Editing an antibody Fv against NsrR

The target is the bacterial HTH-type transcriptional repressor NsrR: MQLTSFTDYGLRALIYLASLPEGELTSITKVTEIYNVSRNHMVKIINKLGQLGYIETVRGKNGGIRLGKSAESIIVGDVVRAIEPLQIVNCSLDFCHITPACRLKGVLADAREAFLAELDKYTLLTLVEDNAPLLNLLSNPNKL

The starting Fv, numbered sequentially along each chain (H: heavy, L: light; target residues have no prefix), is: VH: QVQLQESGPGLVKPSQTLSLTCSFSGFSLTTRFIKVGWIRQPSGKGLEWLAYINSSGEAEYNPSLKSRLTISKDTSKNQVSLKITSVTAADTAVYFCARIKRGEFDYWGQGTLVTVSS VL: DIQMTQSTSSLSASVGDRVTITCRASQRIGHLLAWYQQKPGKAVKLLIYYADKLQSGVPSRFSGSGSGTDYTLTISSLQQEDFATYFCQQSKDTPWTFGQGTKLEIK

The two are predicted to dock like this:
Amino acid sequence: MQLTSFTDYGLRALIYLASLPEGELTSITKVTEIYNVSRNHMVKIINKLGQLGYIETVRGKNGGIRLGKSAESIIVGDVVRAIEPLQIVNCSLDFCHITPACRLKGVLADAREAFLAELDKYTLLTLVEDNAPLLNLLSNPNKL
Amino acid sequence: QVQLQESGPGLVKPSQTLSLTCSFSGFSLTTRFIKVGWIRQPSGKGLEWLAYINSSGEAEYNPSLKSRLTISKDTSKNQVSLKITSVTAADTAVYFCARIKRGEFDYWGQGTLVTVSS
Amino acid sequence: DIQMTQSTSSLSASVGDRVTITCRASQRIGHLLAWYQQKPGKAVKLLIYYADKLQSGVPSRFSGSGSGTDYTLTISSLQQEDFATYFCQQSKDTPWTFGQGTKLEIK
């Protein structure tokens, strides 16, 4: 099972921003170089995260992007809830005639909540604090 | 080895400005993801977060007091200062400074009592 | 603002008892909850962070549990030195807020 590409790179972008010194700005171009991802795809991700308040855009010549909230207050599970599609299976009557008696929808909803509850134990800070190997990898973009 | 200590005036008259200083040792306010903040406790009451300042000098304030609060740091002296303007008897409390890591206050000072009275 | 409620303001217990102190948040805060111990004349002490993580130097008889909005601090075998007031605190959103406190009295 994989998160969507949108959610995956959304989390990665936030991790990179959280790895920078507090208040430091970066650019979408730098994020695309770090993760070797198309600029058009990353622009859509950054825009969505900005609408949600997770990224702040500073306009002007010396502008850029940075975290919109402190890394210690960004719960990983909250980000996933905001940007990952929520439906696991299609149990509508258009796709499945046993939907009125189907227990599968309830079981999968419980599993989804367990997955998110585990992610709720972590903030962006817990992913980057005291992590010199991560900082070294992020300073060497696109080696693989 | 982390230690924080508050200093303040003890007694302040209404409408004056309350100035507090936090002196700390065992860490520097240049360390990533570390903050220093202020909490107060009126006699027999709960704890109220006032403000924090981070290593880059960015501050956050309790909105209920925001217009009256100023927090600042002197990194070379390992000090953080808090000012509260236009004080009233409601500002009478024990004032604590504390180190903040991961959003919690992991080391506290002993507190200093400030009384606002004519 | 996120309100933190400790429904019990005072508790009496004997040495050796198992004690549970509860805390409720007005909205979901995940694991961004801490517990503190306050004794008269002493600095406030962090006991539990991230809802269930024991701070270094805190005796193992202290534990935290809960998630979402409902949290507990447990003392598995109460000691004489555990007479204190206990506060919960959320760090999900500013203003960071504390519960009203639960005073633990030893019989």

All structures and binding effects here are predictions, and experiments might show otherwise.

Problem: What's the binding verdict on H:E60K with L:L32V?

Solution: Favorable: stronger binding is predicted. In CDR-L1, the smaller valine keeps leucine's packing against I75 but gives up S73 and T123. Neither residue at H:60, in CDR-H2, holds a steady contact, so the contacts don't explain the gain. Both edits enter the parent sequence.

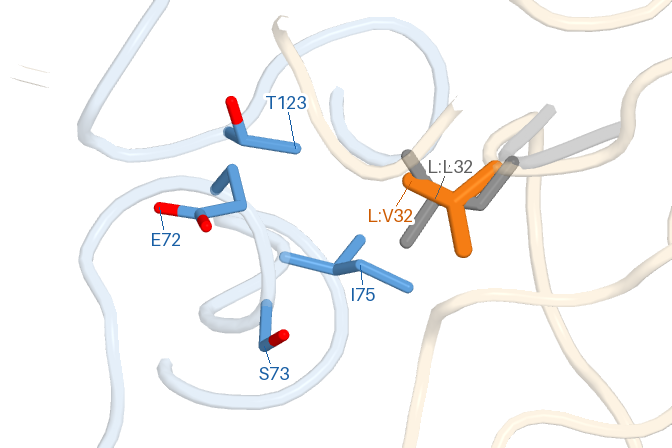
L:L32V, with the old side chain gray, the new one orange, and target residues including S73, I75 and T123 blue. In every panel, a dashed line is a polar contact in that particular model; only those that persist from model to model count as bonds in the text.

Problem: Could H:R32S with H:R102N weaken the interaction?

Solution: Yes, it is predicted to weaken greatly. In the parent sequence, H:R32 in CDR-H1 hydrogen-bonds to the S19 backbone, and H:R102 in CDR-H3 rests against L125. The variant cannot be placed reliably; the shorter side chains may not reach these partners. Both edits are dropped.

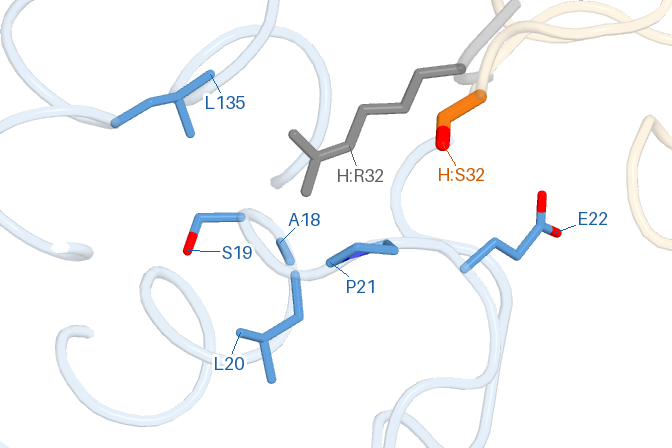
H:R32S beside target A18, S19 and L20.

Problem: Does H:R32N with H:F33I cost anything in binding?

Solution: Yes, a large loss is predicted. This step replaces both the arginine bonded to S19 and the neighboring ring that covers hydrophobic L125 and V128. With no dependable structure for the variant, either could be responsible. Neither is kept.

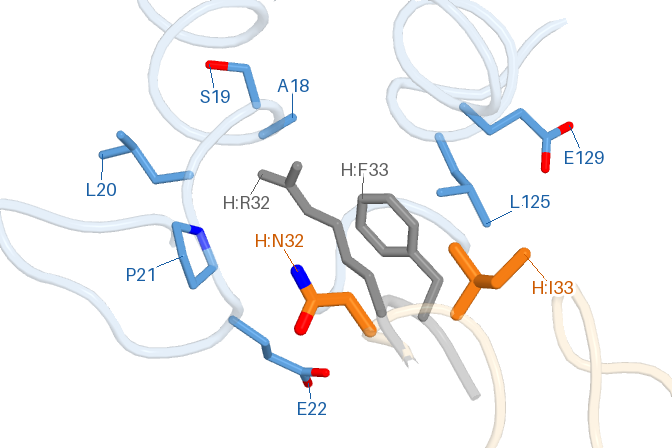
H:R32N and H:F33I near target S19, E22 and L125.

Problem: Might the variant with L:G30Y and L:K92R bind more poorly?

Solution: Yes, much poorer binding is expected. L:K92 in CDR-L3 lies against I75 and forms a salt bridge with D78, while L:G30 in CDR-L1 grazes I75 and D120. Arginine preserves the charge, so added bulk may be the trouble, though the new geometry is uncertain. The parent sequence stands.

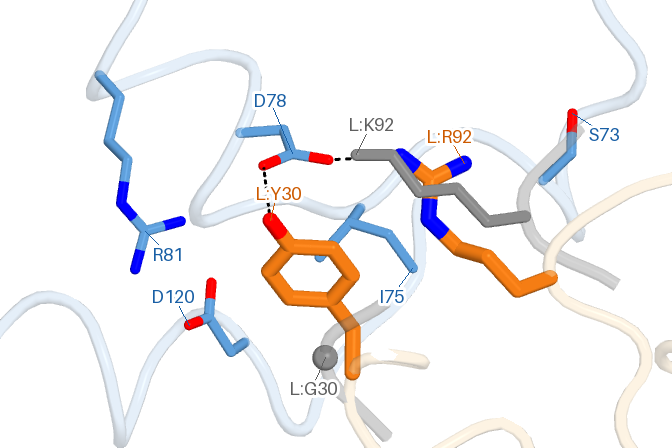
L:K92R and L:G30Y near target I75, D78 and D120.

Problem: With H:R32T and H:S55N, is binding tightened or loosened?

Solution: Loosened, going by the prediction. Both original residues make hydrogen bonds, H:R32 to the S19 backbone and H:S55, in CDR-H2, to E22. The variant's placement is too doubtful to show whether the new polar groups can substitute. Both edits are discarded.

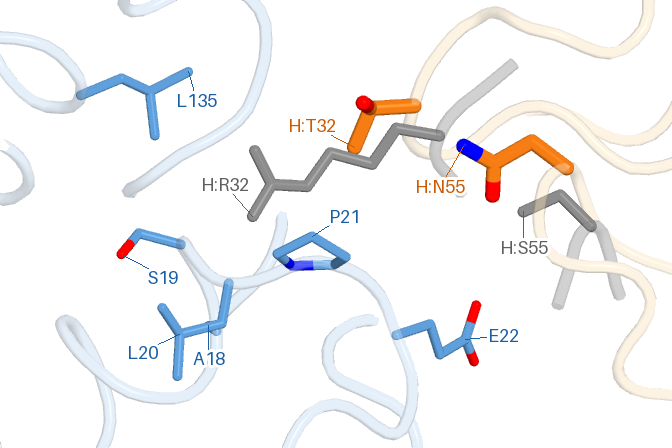
H:R32T and H:S55N near target S19 and E22.

Problem: What's the binding verdict on H:K35R with L:W96Y?

Solution: Favorable: binding is computed to strengthen. In CDR-H1, lysine pairs only with E72, whereas arginine's broader charged group bridges E22 and E72, a plausible source of the gain. In CDR-L3, tyrosine keeps a faint contact with E72 and loses one with S73. Elsewhere, H:R102 gains a salt bridge to E129. Both edits join the parent sequence.

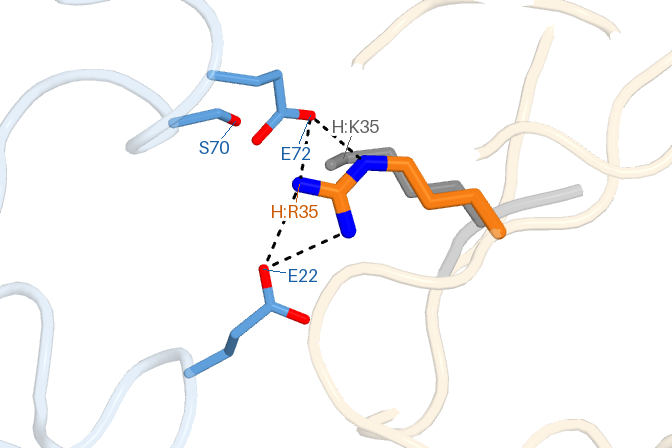
H:K35R with target E22, S70 and E72.

Problem: Could H:F33G with L:K92Y weaken the interaction?

Solution: Yes, severe weakening is expected. Glycine removes the ring lying against E22, L125 and V128, and tyrosine lacks the charge that pairs with D78. Either loss could explain why no clear binding arrangement emerges. Neither edit stays.

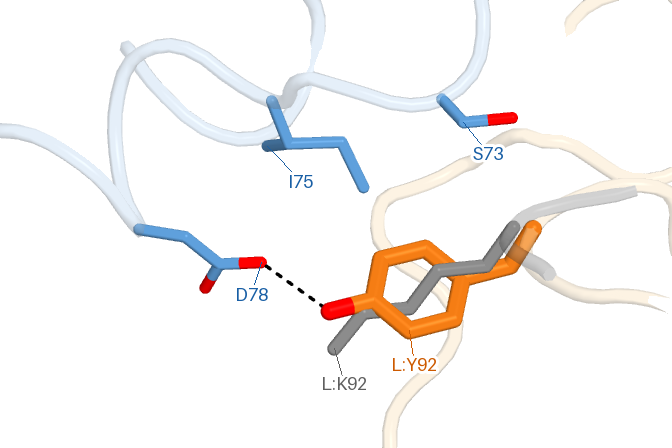
L:K92Y with target S73, I75 and D78.

Problem: Does L:I29V with L:K92W cost any binding?

Solution: Yes, the predicted cost is heavy, and the fit is unresolved. L:I29 in CDR-L1 only brushes I75, so the likelier cause is bulky, neutral tryptophan replacing the lysine paired with D78. The parent sequence is unchanged.

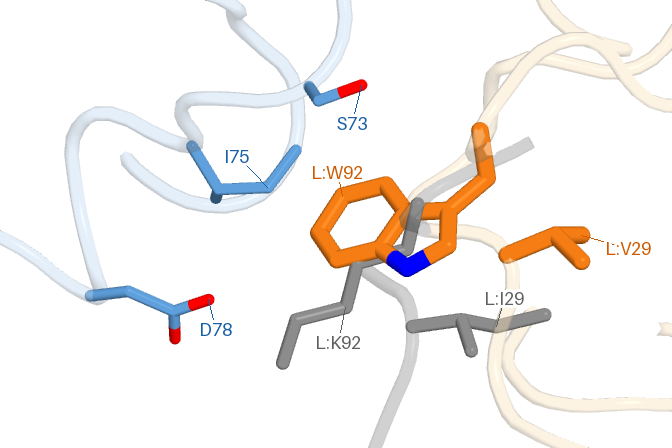
L:K92W and L:I29V near target I75 and D78.

Problem: Might H:G103D with L:Y50W make binding poorer?

Solution: Yes, far poorer binding is expected. H:G103 in CDR-H3 skims E72, so an aspartate there could be repelled. Tryptophan also enlarges the CDR-L2 ring resting on T126. No trustworthy structure distinguishes these possibilities, and both edits are dropped.

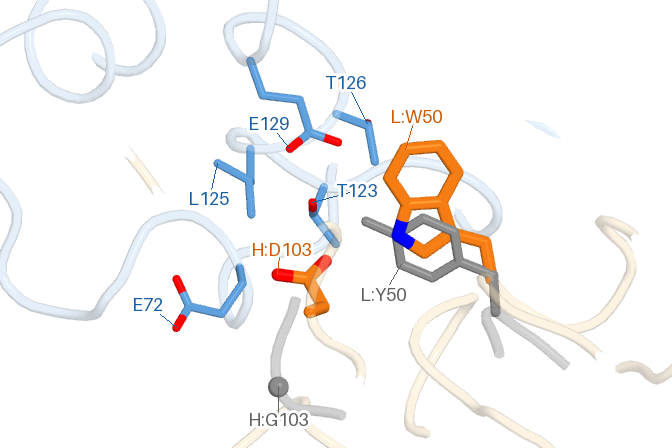
L:Y50W and H:G103D near target E72 and T126.

Problem: With L:R28D and L:K92V, is binding tightened or loosened?

Solution: Greatly loosened, as modelled. L:R28 in CDR-L1 forms salt bridges with D78 and D120, despite lying against positive R81, and L:K92 also pairs with D78. Reversing one charge and removing the other probably suits these acids poorly, though the new contacts are unknown. Neither edit is kept.

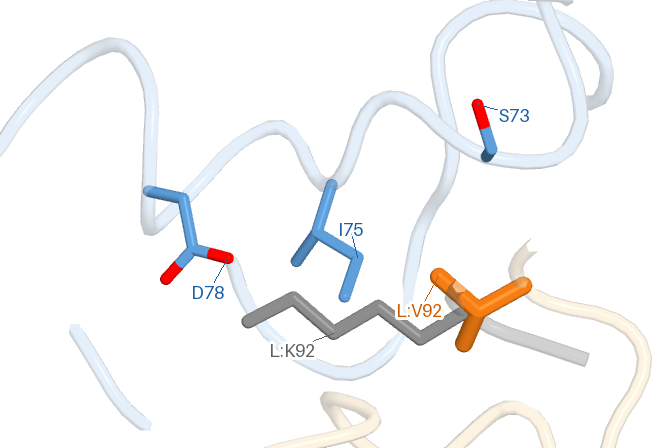
L:K92V with target S73, I75 and D78.

Problem: What's the binding verdict on H:R35S with L:R28N?

Solution: Unfavorable: much weaker binding is predicted, with no settled placement. Short, neutral side chains cannot reproduce the salt bridges from H:R35 to E22 and E72, or from L:R28 to D78 and D120, which likely explains the drop. The parent sequence stands.

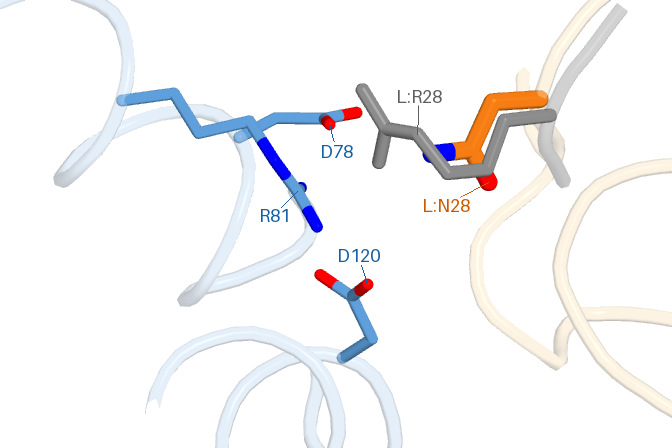
L:R28N with target D78, R81 and D120.

Problem: Could H:R32V with L:Y50N weaken the interaction?

Solution: Yes, weakening is predicted. Valine loses the bond to S19 and finds no lasting partner. Asparagine trades packing against T126 for a hydrogen bond to the K121 backbone, and H:N54 gains one to E22, but these apparently fail to compensate. Both edits are discarded.

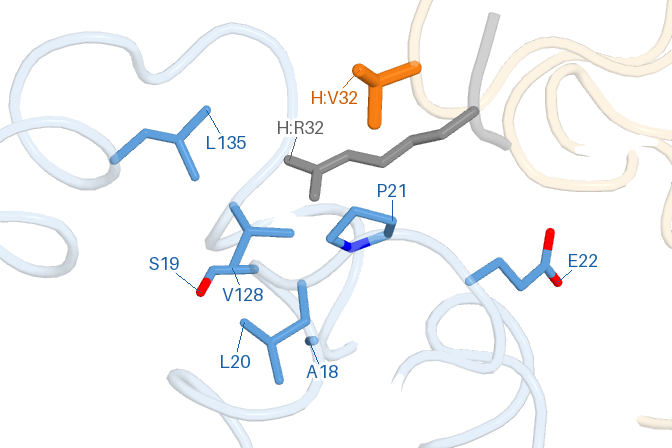
H:R32V beside target A18, S19 and L20.

Problem: Does H:Y52W with H:K101R cost anything in binding?

Solution: No, a gain is predicted. In CDR-H3, arginine forms a salt bridge with D130 where lysine has no consistent partner. Either ring at H:52, in CDR-H2, merely grazes S70, so the new bridge is the likelier contributor. Both edits enter the parent sequence.

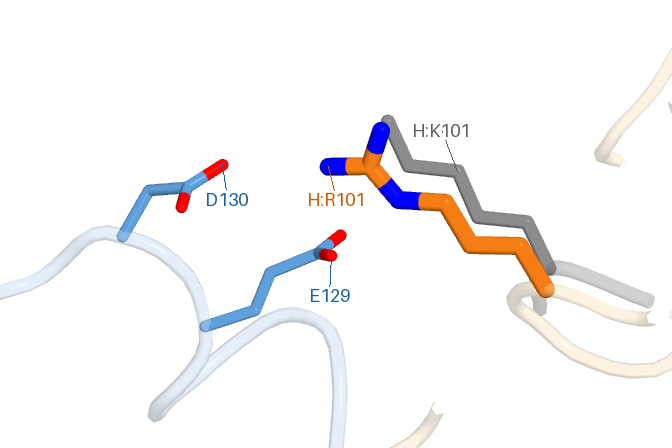
H:K101R with target E129 and D130.

Problem: Might the variant with H:E104M and L:Y50S bind more poorly?

Solution: No; it is expected to bind better. Serine gives up tyrosine's contact with T126, and H:104 in CDR-H3 has no steady contact before or after. The contacts don't account for the gain, though removing a negative charge may suit this acidic site. Both edits are carried forward.

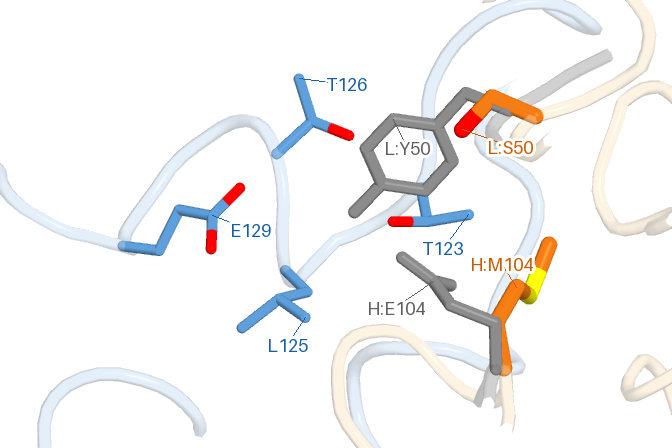
L:Y50S and H:E104M near target T126 and E129.

Problem: With H:F33K and H:R102F, is binding tightened or loosened?

Solution: Sharply loosened, by prediction. H:K33 still touches L125 and E129 but loses V128 and E22, including a backbone hydrogen bond to the latter. H:F102 lies against L125, T126 and E129 without arginine's salt bridge to E129. The links from H:R32 to L20 and H:R101 to D130 also disappear, and new hydrogen bonds to S70 and E22 seem insufficient. Neither edit stays.

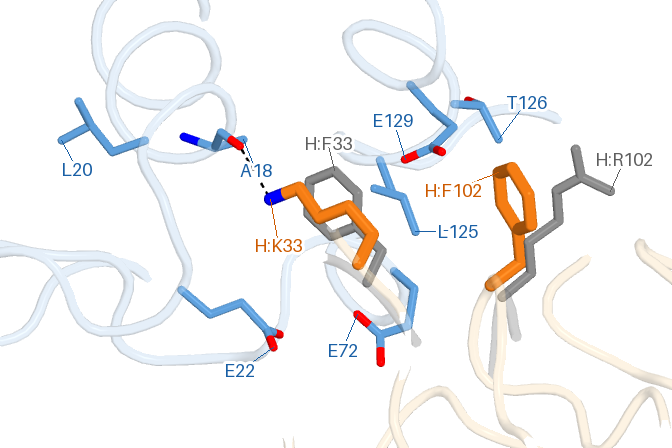
H:F33K and H:R102F near target E22, L125 and E129.

Problem: What's the binding verdict on H:F33L with H:R102Y?

Solution: Unfavorable: far weaker binding is computed. Leucine retains only L125 among phenylalanine's partners, and tyrosine replaces the E129 salt bridge with packing and a hydrogen bond. E22 gains a bond from H:N54 but now sits near the like-charged H:E58. Shape and charge both appear to matter, and the parent sequence is unchanged.

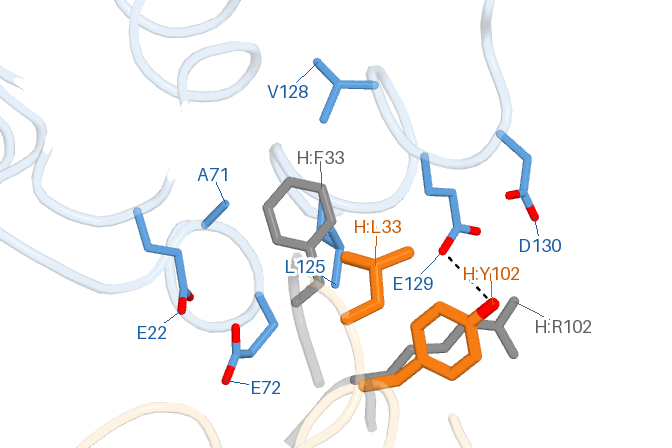
H:F33L and H:R102Y near target E22, L125, V128 and E129.

Problem: Could L:G30Y with L:V32Y weaken the interaction?

Solution: Yes, it is expected to weaken greatly. L:G30 lightly touches I75 and D120, and L:V32 nestles against I75. Two large rings may crowd this surface, although the variant cannot be positioned with confidence. Both edits are dropped.

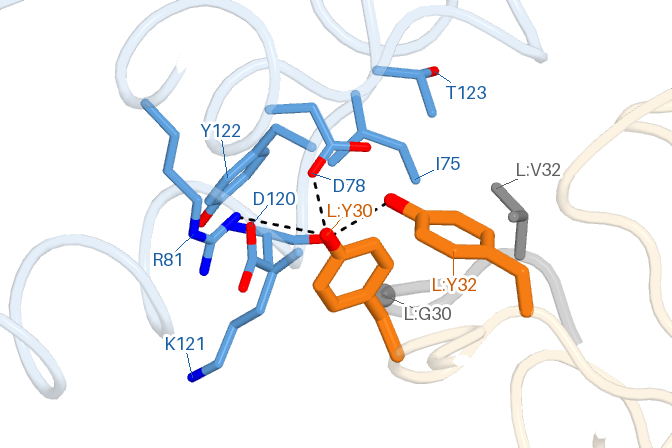
L:V32Y and L:G30Y near target I75, D120 and T123.

The best design carries H:K35R, H:Y52W, H:E60K, H:K101R, H:E104M, L:L32V, L:Y50S and L:W96Y. It is predicted to bind far better than the start, with moderate confidence in its interface.

Its sequence is: VH: QVQLQESGPGLVKPSQTLSLTCSFSGFSLTTRFIRVGWIRQPSGKGLEWLAWINSSGEAKYNPSLKSRLTISKDTSKNQVSLKITSVTAADTAVYFCARIRRGMFDYWGQGTLVTVSS VL: DIQMTQSTSSLSASVGDRVTITCRASQRIGHVLAWYQQKPGKAVKLLIYSADKLQSGVPSRFSGSGSGTDYTLTISSLQQEDFATYFCQQSKDTPYTFGQGTKLEIK

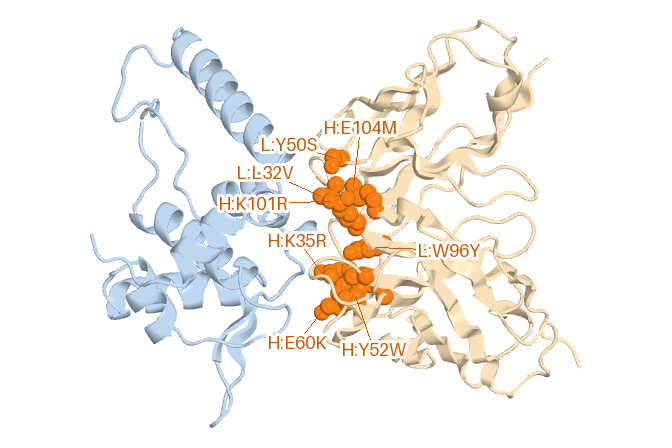
The final complex, with the target pale blue, the binder pale orange and side chains that differ from the start as orange spheres.

What does NsrR want from a binder? Since every step pairs two edits, preferences at single positions are inferred. The predictions favor positive side chains facing its acids: arginine at H:35 for E22 and E72, at H:101 for D130 and at H:102 for E129, and lysine at L:92 for D78. They also favor arginine at H:32 to bond with the backbone of A18, S19 and L20, phenylalanine at H:33 to cover L125 and V128, and a compact hydrophobic residue at L:32 against I75. Keeping L:R28 is less clearly supported, since its salt bridges are absent from the final model.

The predictions disfavor removing those interface charges, replacing the H:33 ring, crowding I75 with aromatics at L:30, L:32 or L:92, and adding acids next to the target's own.